# Side-chain replacements in a nanobody against a YCII-related protein

The target is a YCII-related domain-containing protein from Micrococcaceae.

Target sequence: MIYSLREGADRSAVMDVYPRHKAYYEEFRAAGGGLLALGPFQAPEPGLSSMGIFTSRGEAERFVAGDPFVLDGLAQPRLLEWNAVHLA

Starting nanobody, numbered sequentially along the chain: QVQLQESGGGLVQAGESLRLSCAASGGTSSLYLMGWFRQAPGKEREFVASIFLSTGVSYAMDFVKGRFTISRDNSKNTLYLQMNSLKPEDTAVYYCAAASEVVSPGKPEFWDYWGQGTQVTVSS

Predicted complex (target, then binder):
Amino acid sequence: MIYSLREGADRSAVMDVYPRHKAYYEEFRAAGGGLLALGPFQAPEPGLSSMGIFTSRGEAERFVAGDPFVLDGLAQPRLLEWNAVHLA
Amino acid sequence: QVQLQESGGGLVQAGESLRLSCAASGGTSSLYLMGWFRQAPGKEREFVASIFLSTGVSYAMDFVKGRFTISRDNSKNTLYLQMNSLKPEDTAVYYCAAASEVVSPGKPEFWDYWGQGTQVTVSS
């Protein structure tokens, strides 16, 4: 999952929504949701604000469907499947 | 062009059930997400529920959670909204919507295709 902030997204609106977003991903994980990692890019580029890694496409879809950042129209999600090699 | 046609609206008594249908045609293989909106008199169009067509993963807003269920048939050409325990406040025109990618579902302007709407009226 890749999030990009929409062109008109106000930084103060993002800051106001962030506590609901944090509560959401914490609850998602606590309920056994397949969220492995989440966070903003260190040096964001246009169209690449943050990323999340999920156990499956279905879990990523379930996450973005209820995320306050997506529901409020601040973030545009993009879902990509990738064939990852798990390295210990 | 994708065409969406709603049916199943009507007049019902409070506490009764209705099932809305939305038939999709015209290039539906490009569709990724479908959903339902509603618009009550004097109010803005309001997101109700969405479903991802490939996986069947769905979401419903809290104000209808437990009463409304979104689903689609195995062909993915028909979207349903099962509405149980209807209340007068559910009275609205219900719209089917579709998108070819993941969108912010709460914003009507991000959805690519819309039906004409079907009226649901719930009397007390």

Every structure and every change in binding described here is computed from predicted complexes, not measured.

1. The first step makes the replacements Y59G in the nanobody's CDR2 loop and V102S in CDR3. The starting design cannot be placed reliably on the target, so the old residues have no known contacts. The variant is predicted to bind more weakly. Its placement is also uncertain, though both replacements remove nonpolar surface that could serve for packing.

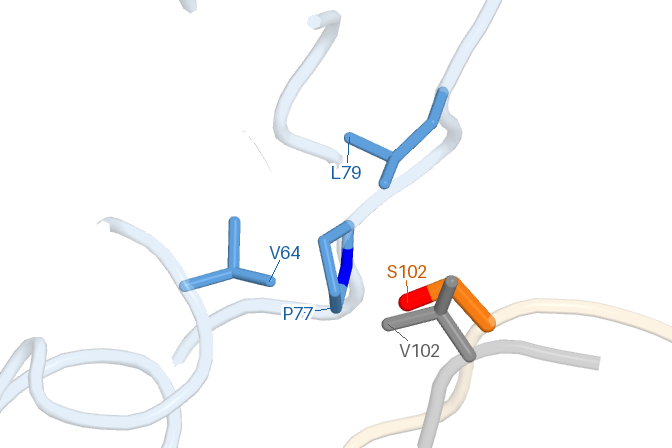
V102S near target V64, P77 and L79, with the old side chain in gray, the new one in orange and target residues in blue. Throughout, dashed lines are the polar contacts of just the one model drawn; only those that persist from model to model count as bonds in the text.

2. Again from the starting design, Y32P in CDR1 and F110I in CDR3 replace aromatic residues whose partners are unknown. This pair comes out behind in the prediction and gives no dependable contacts. Proline restricts the backbone and might distort CDR1, but its effect cannot be separated from that of F110I.

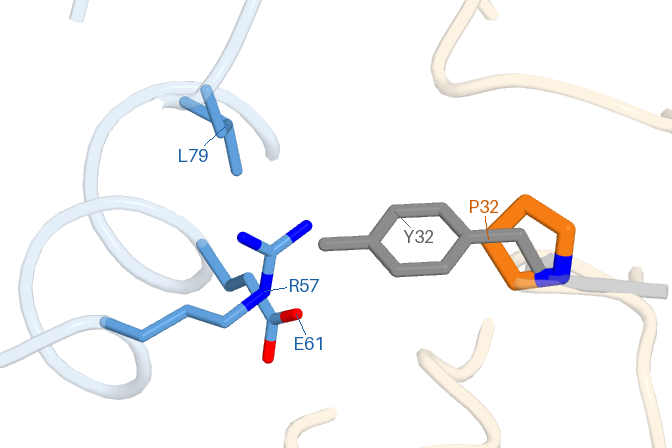
Y32P beside target R57, E61 and L79.

3. Y59L trades a CDR2 ring for a branched side chain, while K107R keeps a positive charge in CDR3. Neither old residue has an established contact. The variant scores below the starting design, and with no trustworthy pose, the cause stays open.

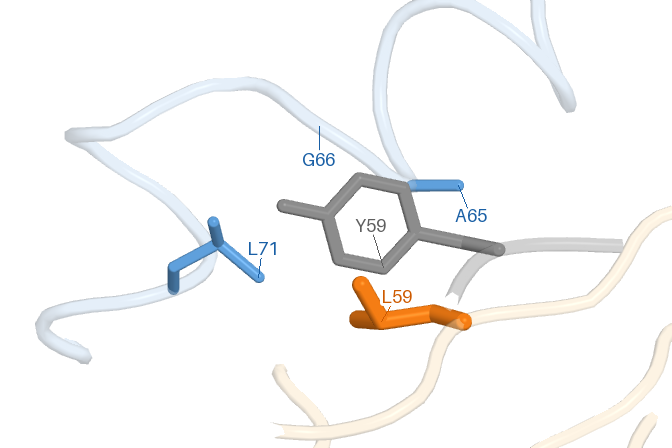
Y59L with target A65, G66 and L71.

4. Next come F52L in CDR2 and V102P in CDR3, also at positions with undetermined contacts. Together they are expected to reduce affinity. The binding mode remains unresolved, so a lost ring or a stiffened loop is only a possible explanation.

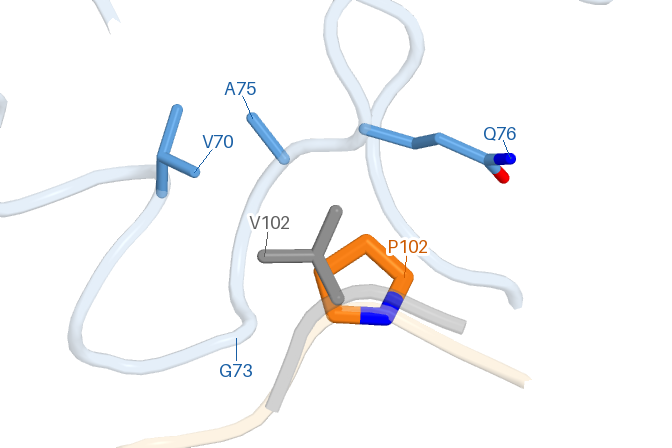
V102P near target V70, G73, A75 and Q76.

5. V57Y enlarges a CDR2 side chain, and V103H and S104D make CDR3 more polar. What the old residues touch is unknown. The prediction puts this variant behind the starting design, without reliable contacts to explain why.

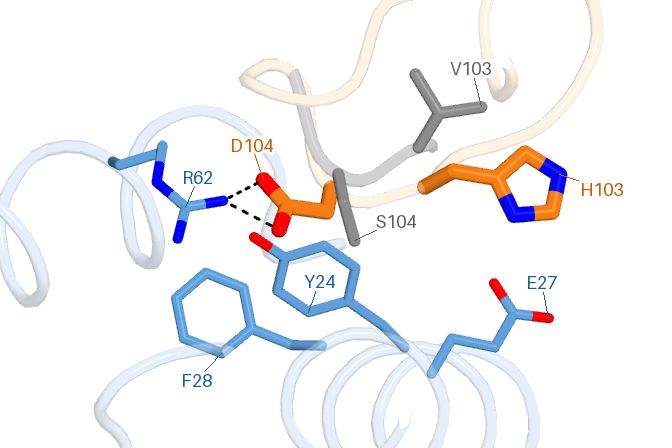
S104D and V103H with target Y24, E27, F28 and R62.

6. Y32Q swaps the CDR1 ring for a flexible amide, and T55S removes a methyl group in CDR2. Neither position has known partners. Predicted binding is weaker, and the model again settles on no clear pose that could explain it. The starting design remains the current lead.

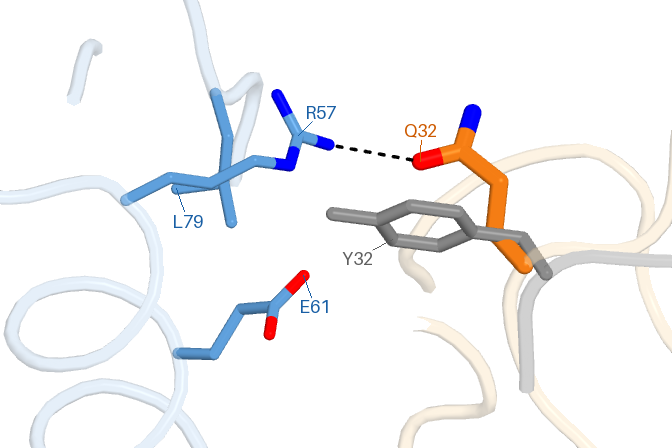
Y32Q beside target R57, E61 and L79.

7. This step combines S54D and V57A in CDR2 with F110L in CDR3, none of which has defined contacts beforehand. The modelled interface improves, and the variant becomes the current lead. It also has a credible pose. Binder D54 forms a salt bridge with target R57, although it lies near the like-charged E61. Binder A57 rests against the target's helical residues E61 and R62, and L110 meets target R6. The new charge pair and a smaller residue at binder position 57 may help seat CDR2 on the helix, but no replacement is tested alone.

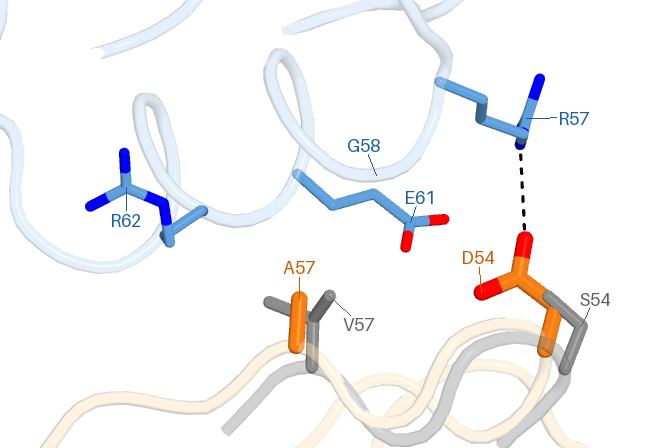
V57A and S54D with target R57, G58, E61 and R62.

8. T55I and K107L put hydrocarbon side chains in CDR2 and CDR3. In the current lead, T55 lies against target G58 and hydrogen-bonds to E61, while K107 contacts target G73. The variant is predicted to bind far more weakly and loses its defined pose. Isoleucine cannot make threonine's side-chain hydrogen bond, a plausible cost, though removing the lysine may matter too.

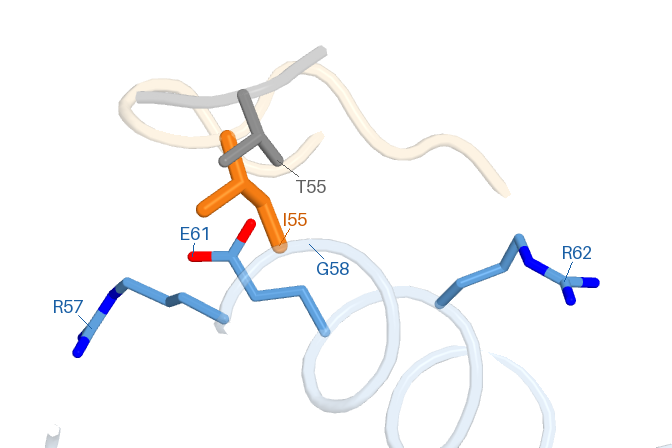
T55I near target R57, G58, E61 and R62.

9. Y32W and P105F introduce larger rings. Binder Y32 hydrogen-bonds to target R57 and E61, and P105 in CDR3 nestles against target V70 and L71. The modelled interface deteriorates sharply, leaving no reliable placement. Tryptophan lacks the tyrosine hydroxyl, and phenylalanine gives up proline's compact shape and backbone constraint. Either could upset the fit.

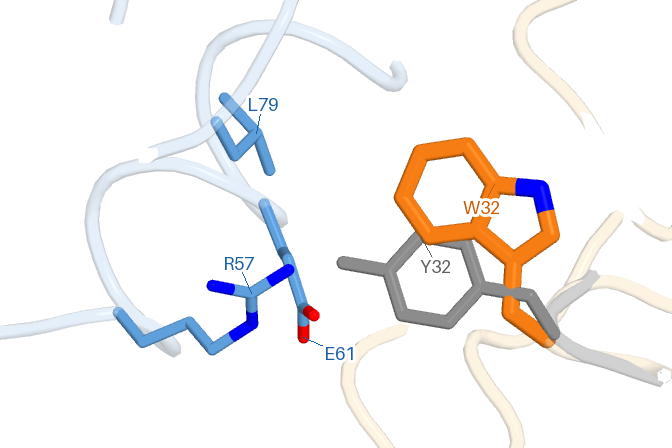
Y32W beside target R57, E61 and L79.

10. S50T and V102I each add a carbon. S50 in CDR2 only grazes target A65, whereas V102 has a backbone hydrogen bond to target Q76 and leans on P77 and L79. The pair scores far above the current lead and is carried forward. T50 still only grazes A65, and I102 keeps the packing without the hydrogen bond. Elsewhere, binder T55 gains contact with target R57 and P105 with A65, while target L71 loses its contact with Y59 and its backbone hydrogen bond with G106. The extra nonpolar bulk may let the whole interface resettle, since the local contacts hardly explain so large a gain.

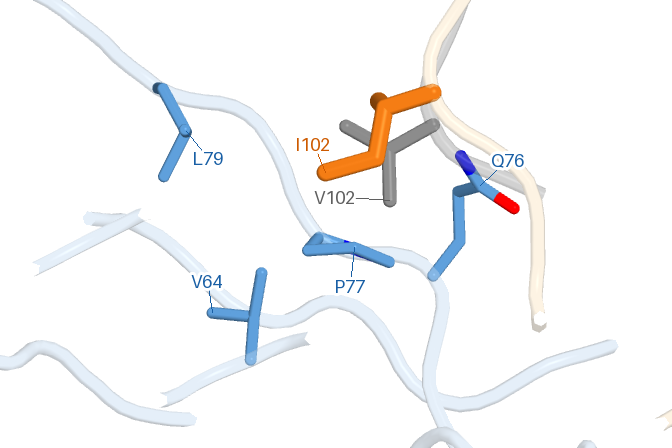
V102I with target V64, Q76, P77 and L79.

11. Y32F removes the hydroxyl from the tyrosine that hydrogen-bonds to target R57 and E61. T50K places a long, charged side chain where threonine skims target A65. Predicted affinity falls steeply, and the pose becomes uncertain. The lost hydrogen bonds are a likely factor, but lysine could also be hard to accommodate beside the helix.

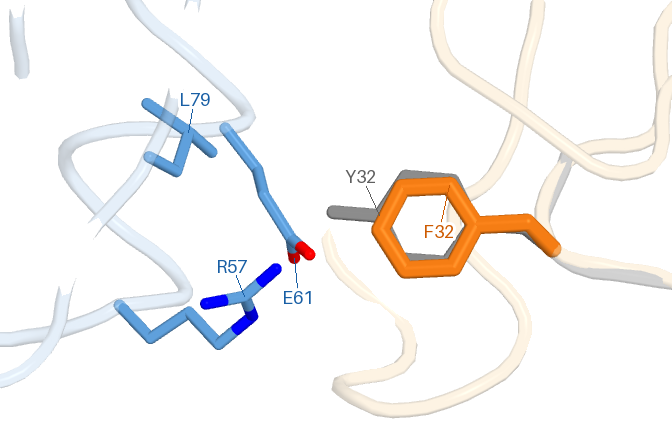
Y32F beside target R57, E61 and L79.

12. T50L, S58K and Y59F all lie in CDR2. Binder T50 and S58 make only glancing contact with target A65 and R62, respectively, and Y59 covers A65 and G66. The prediction is essentially unchanged, so the current lead stays. L50 now packs against A65, K58 hardly reaches R62, F59 keeps the ring's contacts, and T55 gains packing with target E61. Unless opposing effects cancel, the Y59 hydroxyl appears dispensable.

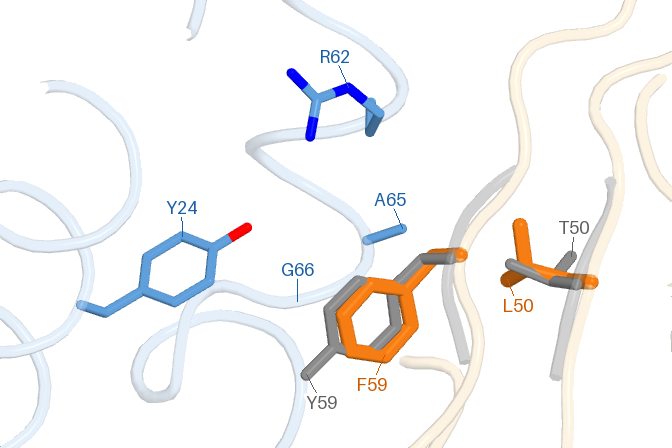
Y59F and T50L with target Y24, R62, A65 and G66.

13. T50D, A57W and S58W bring a negative charge and large rings into CDR2. Binder A57 currently sits against target G58, while T50 and S58 brush A65 and R62. This variant comes out behind in the prediction, and it docks differently. D50 forms a salt bridge with target R11, W57 lies on Y18, L38, G39 and P40, and W58 packs against and hydrogen-bonds to Q42. The new side chains may not fit the previous site, and attractive contacts elsewhere need not make a better interface.

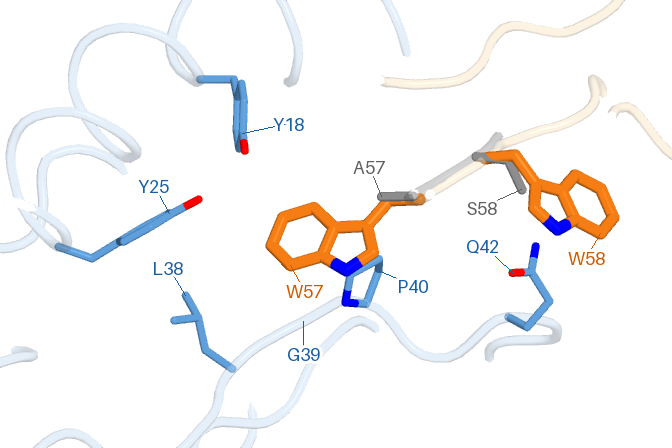
A57W and S58W with target Y18, Y25, L38, G39, P40 and Q42.

14. F52N removes a CDR2 ring that rests on target E61 and A65. G106F adds one in CDR3, where glycine lightly touches target L71. The variant scores far below the current lead and cannot be placed with confidence. Asparagine probably covers the helix less well, and phenylalanine may disrupt a loop shape that glycine permits.

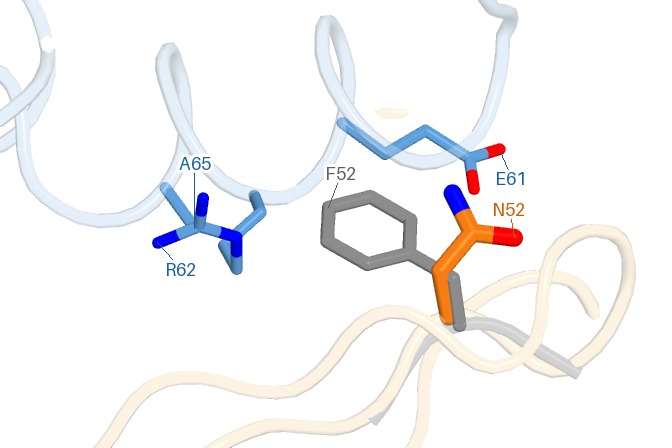
F52N near target E61, R62 and A65.

15. The next replacements are T55A, Y59F and I102Y. Binder T55 contacts target R57 and G58 and hydrogen-bonds to E61, Y59 lies over A65 and G66, and I102 meets P77 and L79. The combination is expected to reduce affinity greatly, and no dependable pose emerges. Because Y59F appears tolerated in step 12, suspicion falls on the lost threonine hydroxyl or the new polar-tipped ring at position 102.

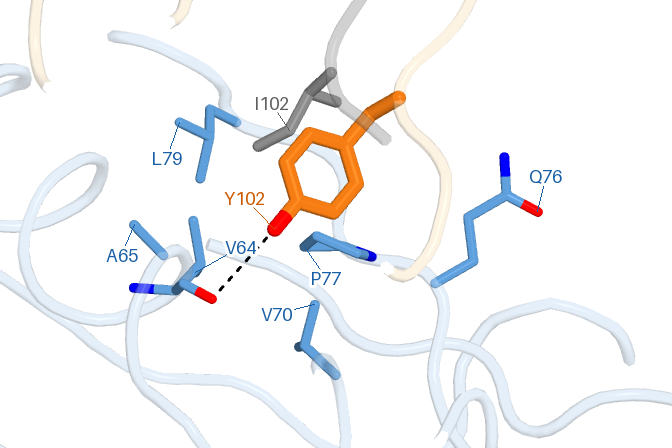
I102Y among target V64, A65, V70, Q76, P77 and L79.

16. S58T alters a binder residue at the fringe of target R62, and I102V shortens the side chain lying on target P77 and L79. The modelled interface deteriorates. T58 remains marginal, while V102 regains the backbone hydrogen bond to Q76 and keeps P77 but no longer reaches L79. Together with step 10, this suggests that nonpolar bulk here is worth more than that hydrogen bond, although neither step isolates it.

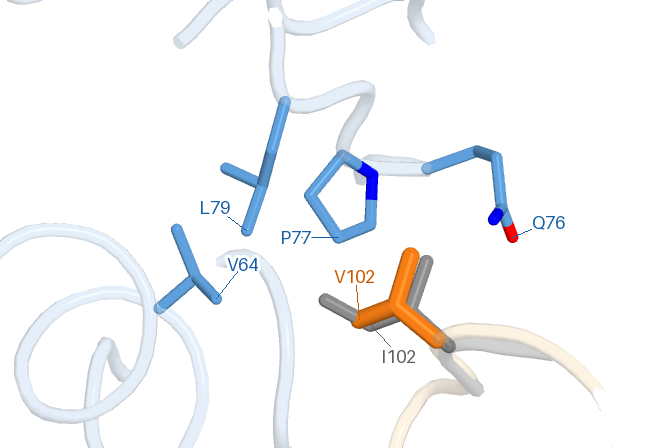
I102V with target V64, Q76, P77 and L79.

17. F52K and P105L change binder residues that share target A65 as a partner, with F52 also touching E61 and P105 touching L71. The variant falls far behind in the prediction, with no clear binding mode. Lysine might in principle pair with E61, but it sacrifices a flat packing surface, and leucine may loosen CDR3.

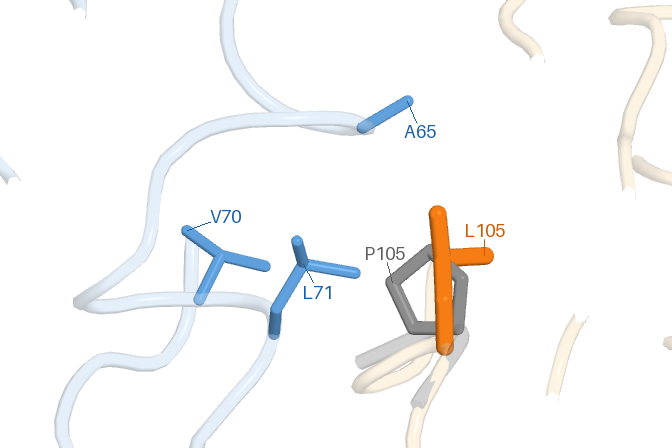
P105L near target A65, V70 and L71.

18. A57V, Y59M and P105W are tried together. In the current lead, A57 abuts target G58, Y59 covers A65 and G66, and P105 fits against A65 and L71. Much weaker binding is predicted, and the new contacts cannot be assigned. Crowding at binder positions 57 and 105 would agree with earlier enlargements there, though the lost ring at 59 may contribute.

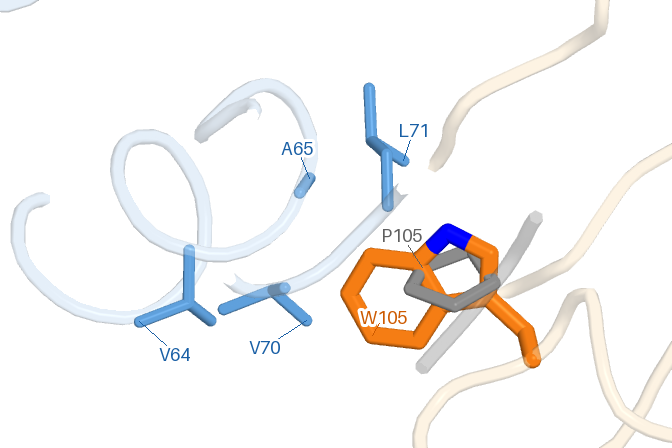
P105W with target V64, A65, V70 and L71.

19. I102F and L110W put aromatic rings in CDR3. I102 rests on target P77 and L79, and L110 now scarcely reaches target R6. The variant is predicted to bind more tightly and becomes the current lead. F102 gives up L79 and packs against V64, V70 and P77, while W110 lies against R6 and G73. Phenylalanine probably fills a hydrophobic patch between helix and strand, and tryptophan can span loop residues that leucine cannot. Either or both may account for the gain.

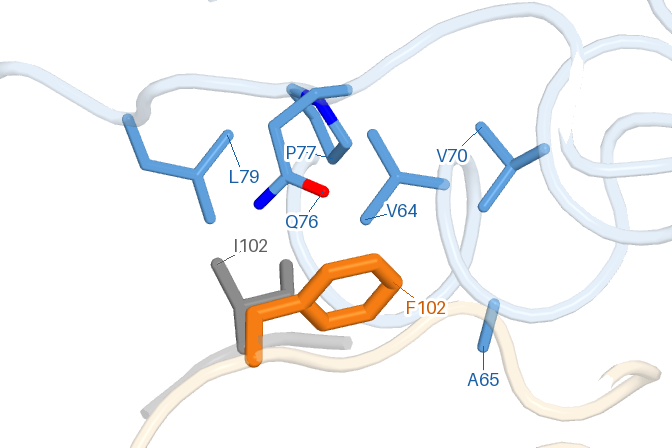
I102F among target V64, A65, V70, Q76, P77 and L79.

The best design overall comes from step 19 and carries S50T, S54D, V57A, V102F and F110W. It is predicted to bind far more tightly than the starting nanobody, with a confidently modelled interface.

Final sequence: QVQLQESGGGLVQAGESLRLSCAASGGTSSLYLMGWFRQAPGKEREFVATIFLDTGASYAMDFVKGRFTISRDNSKNTLYLQMNSLKPEDTAVYYCAAASEFVSPGKPEWWDYWGQGTQVTVSS

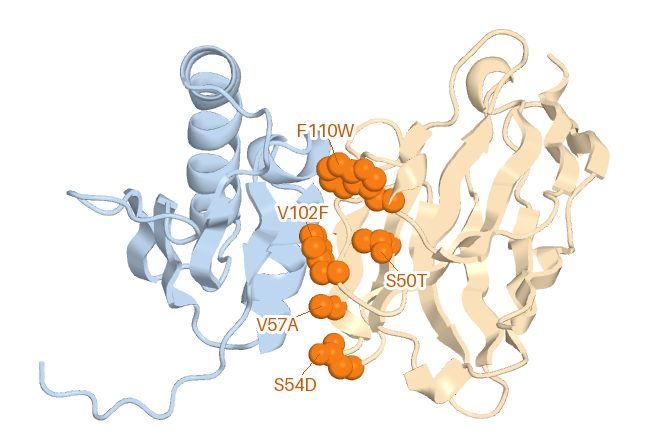
The whole final complex, with the target in pale blue, the binder in pale orange and side chains that differ from the start as orange spheres.

The predictions favor a binder that meets the target's charged helical residues, R57 and E61, with polar groups. Binder Y32 hydrogen-bonds to both, T55 hydrogen-bonds to E61, and an acidic residue at 54 pairs with R57. Nearby, they favor a small side chain at binder position 57, against target G58, and aromatic rings at 52 and 59 over the surface around A65.

For the target's hydrophobic V64, V70 and P77, the model prefers a large nonpolar side chain at binder position 102, with phenylalanine in the best design. A compact P105 fits against target A65 and L71, supported by framework F47 and M61 on L71 and by a hydrogen bond from S104 to the V70 backbone. A broad ring at binder position 110 reaches target R6 and joins K107 at G73. Positions 50 and 58 contribute little direct contact and accept some variation.

Because the replacements come in groups, single-position preferences remain inferences. With that limit, the predictions argue against removing the hydroxyls at binder positions 32 and 55, losing the rings at 52 and 59, enlarging 57, 105 or 106, placing a charge at 50, or making 102 small or polar.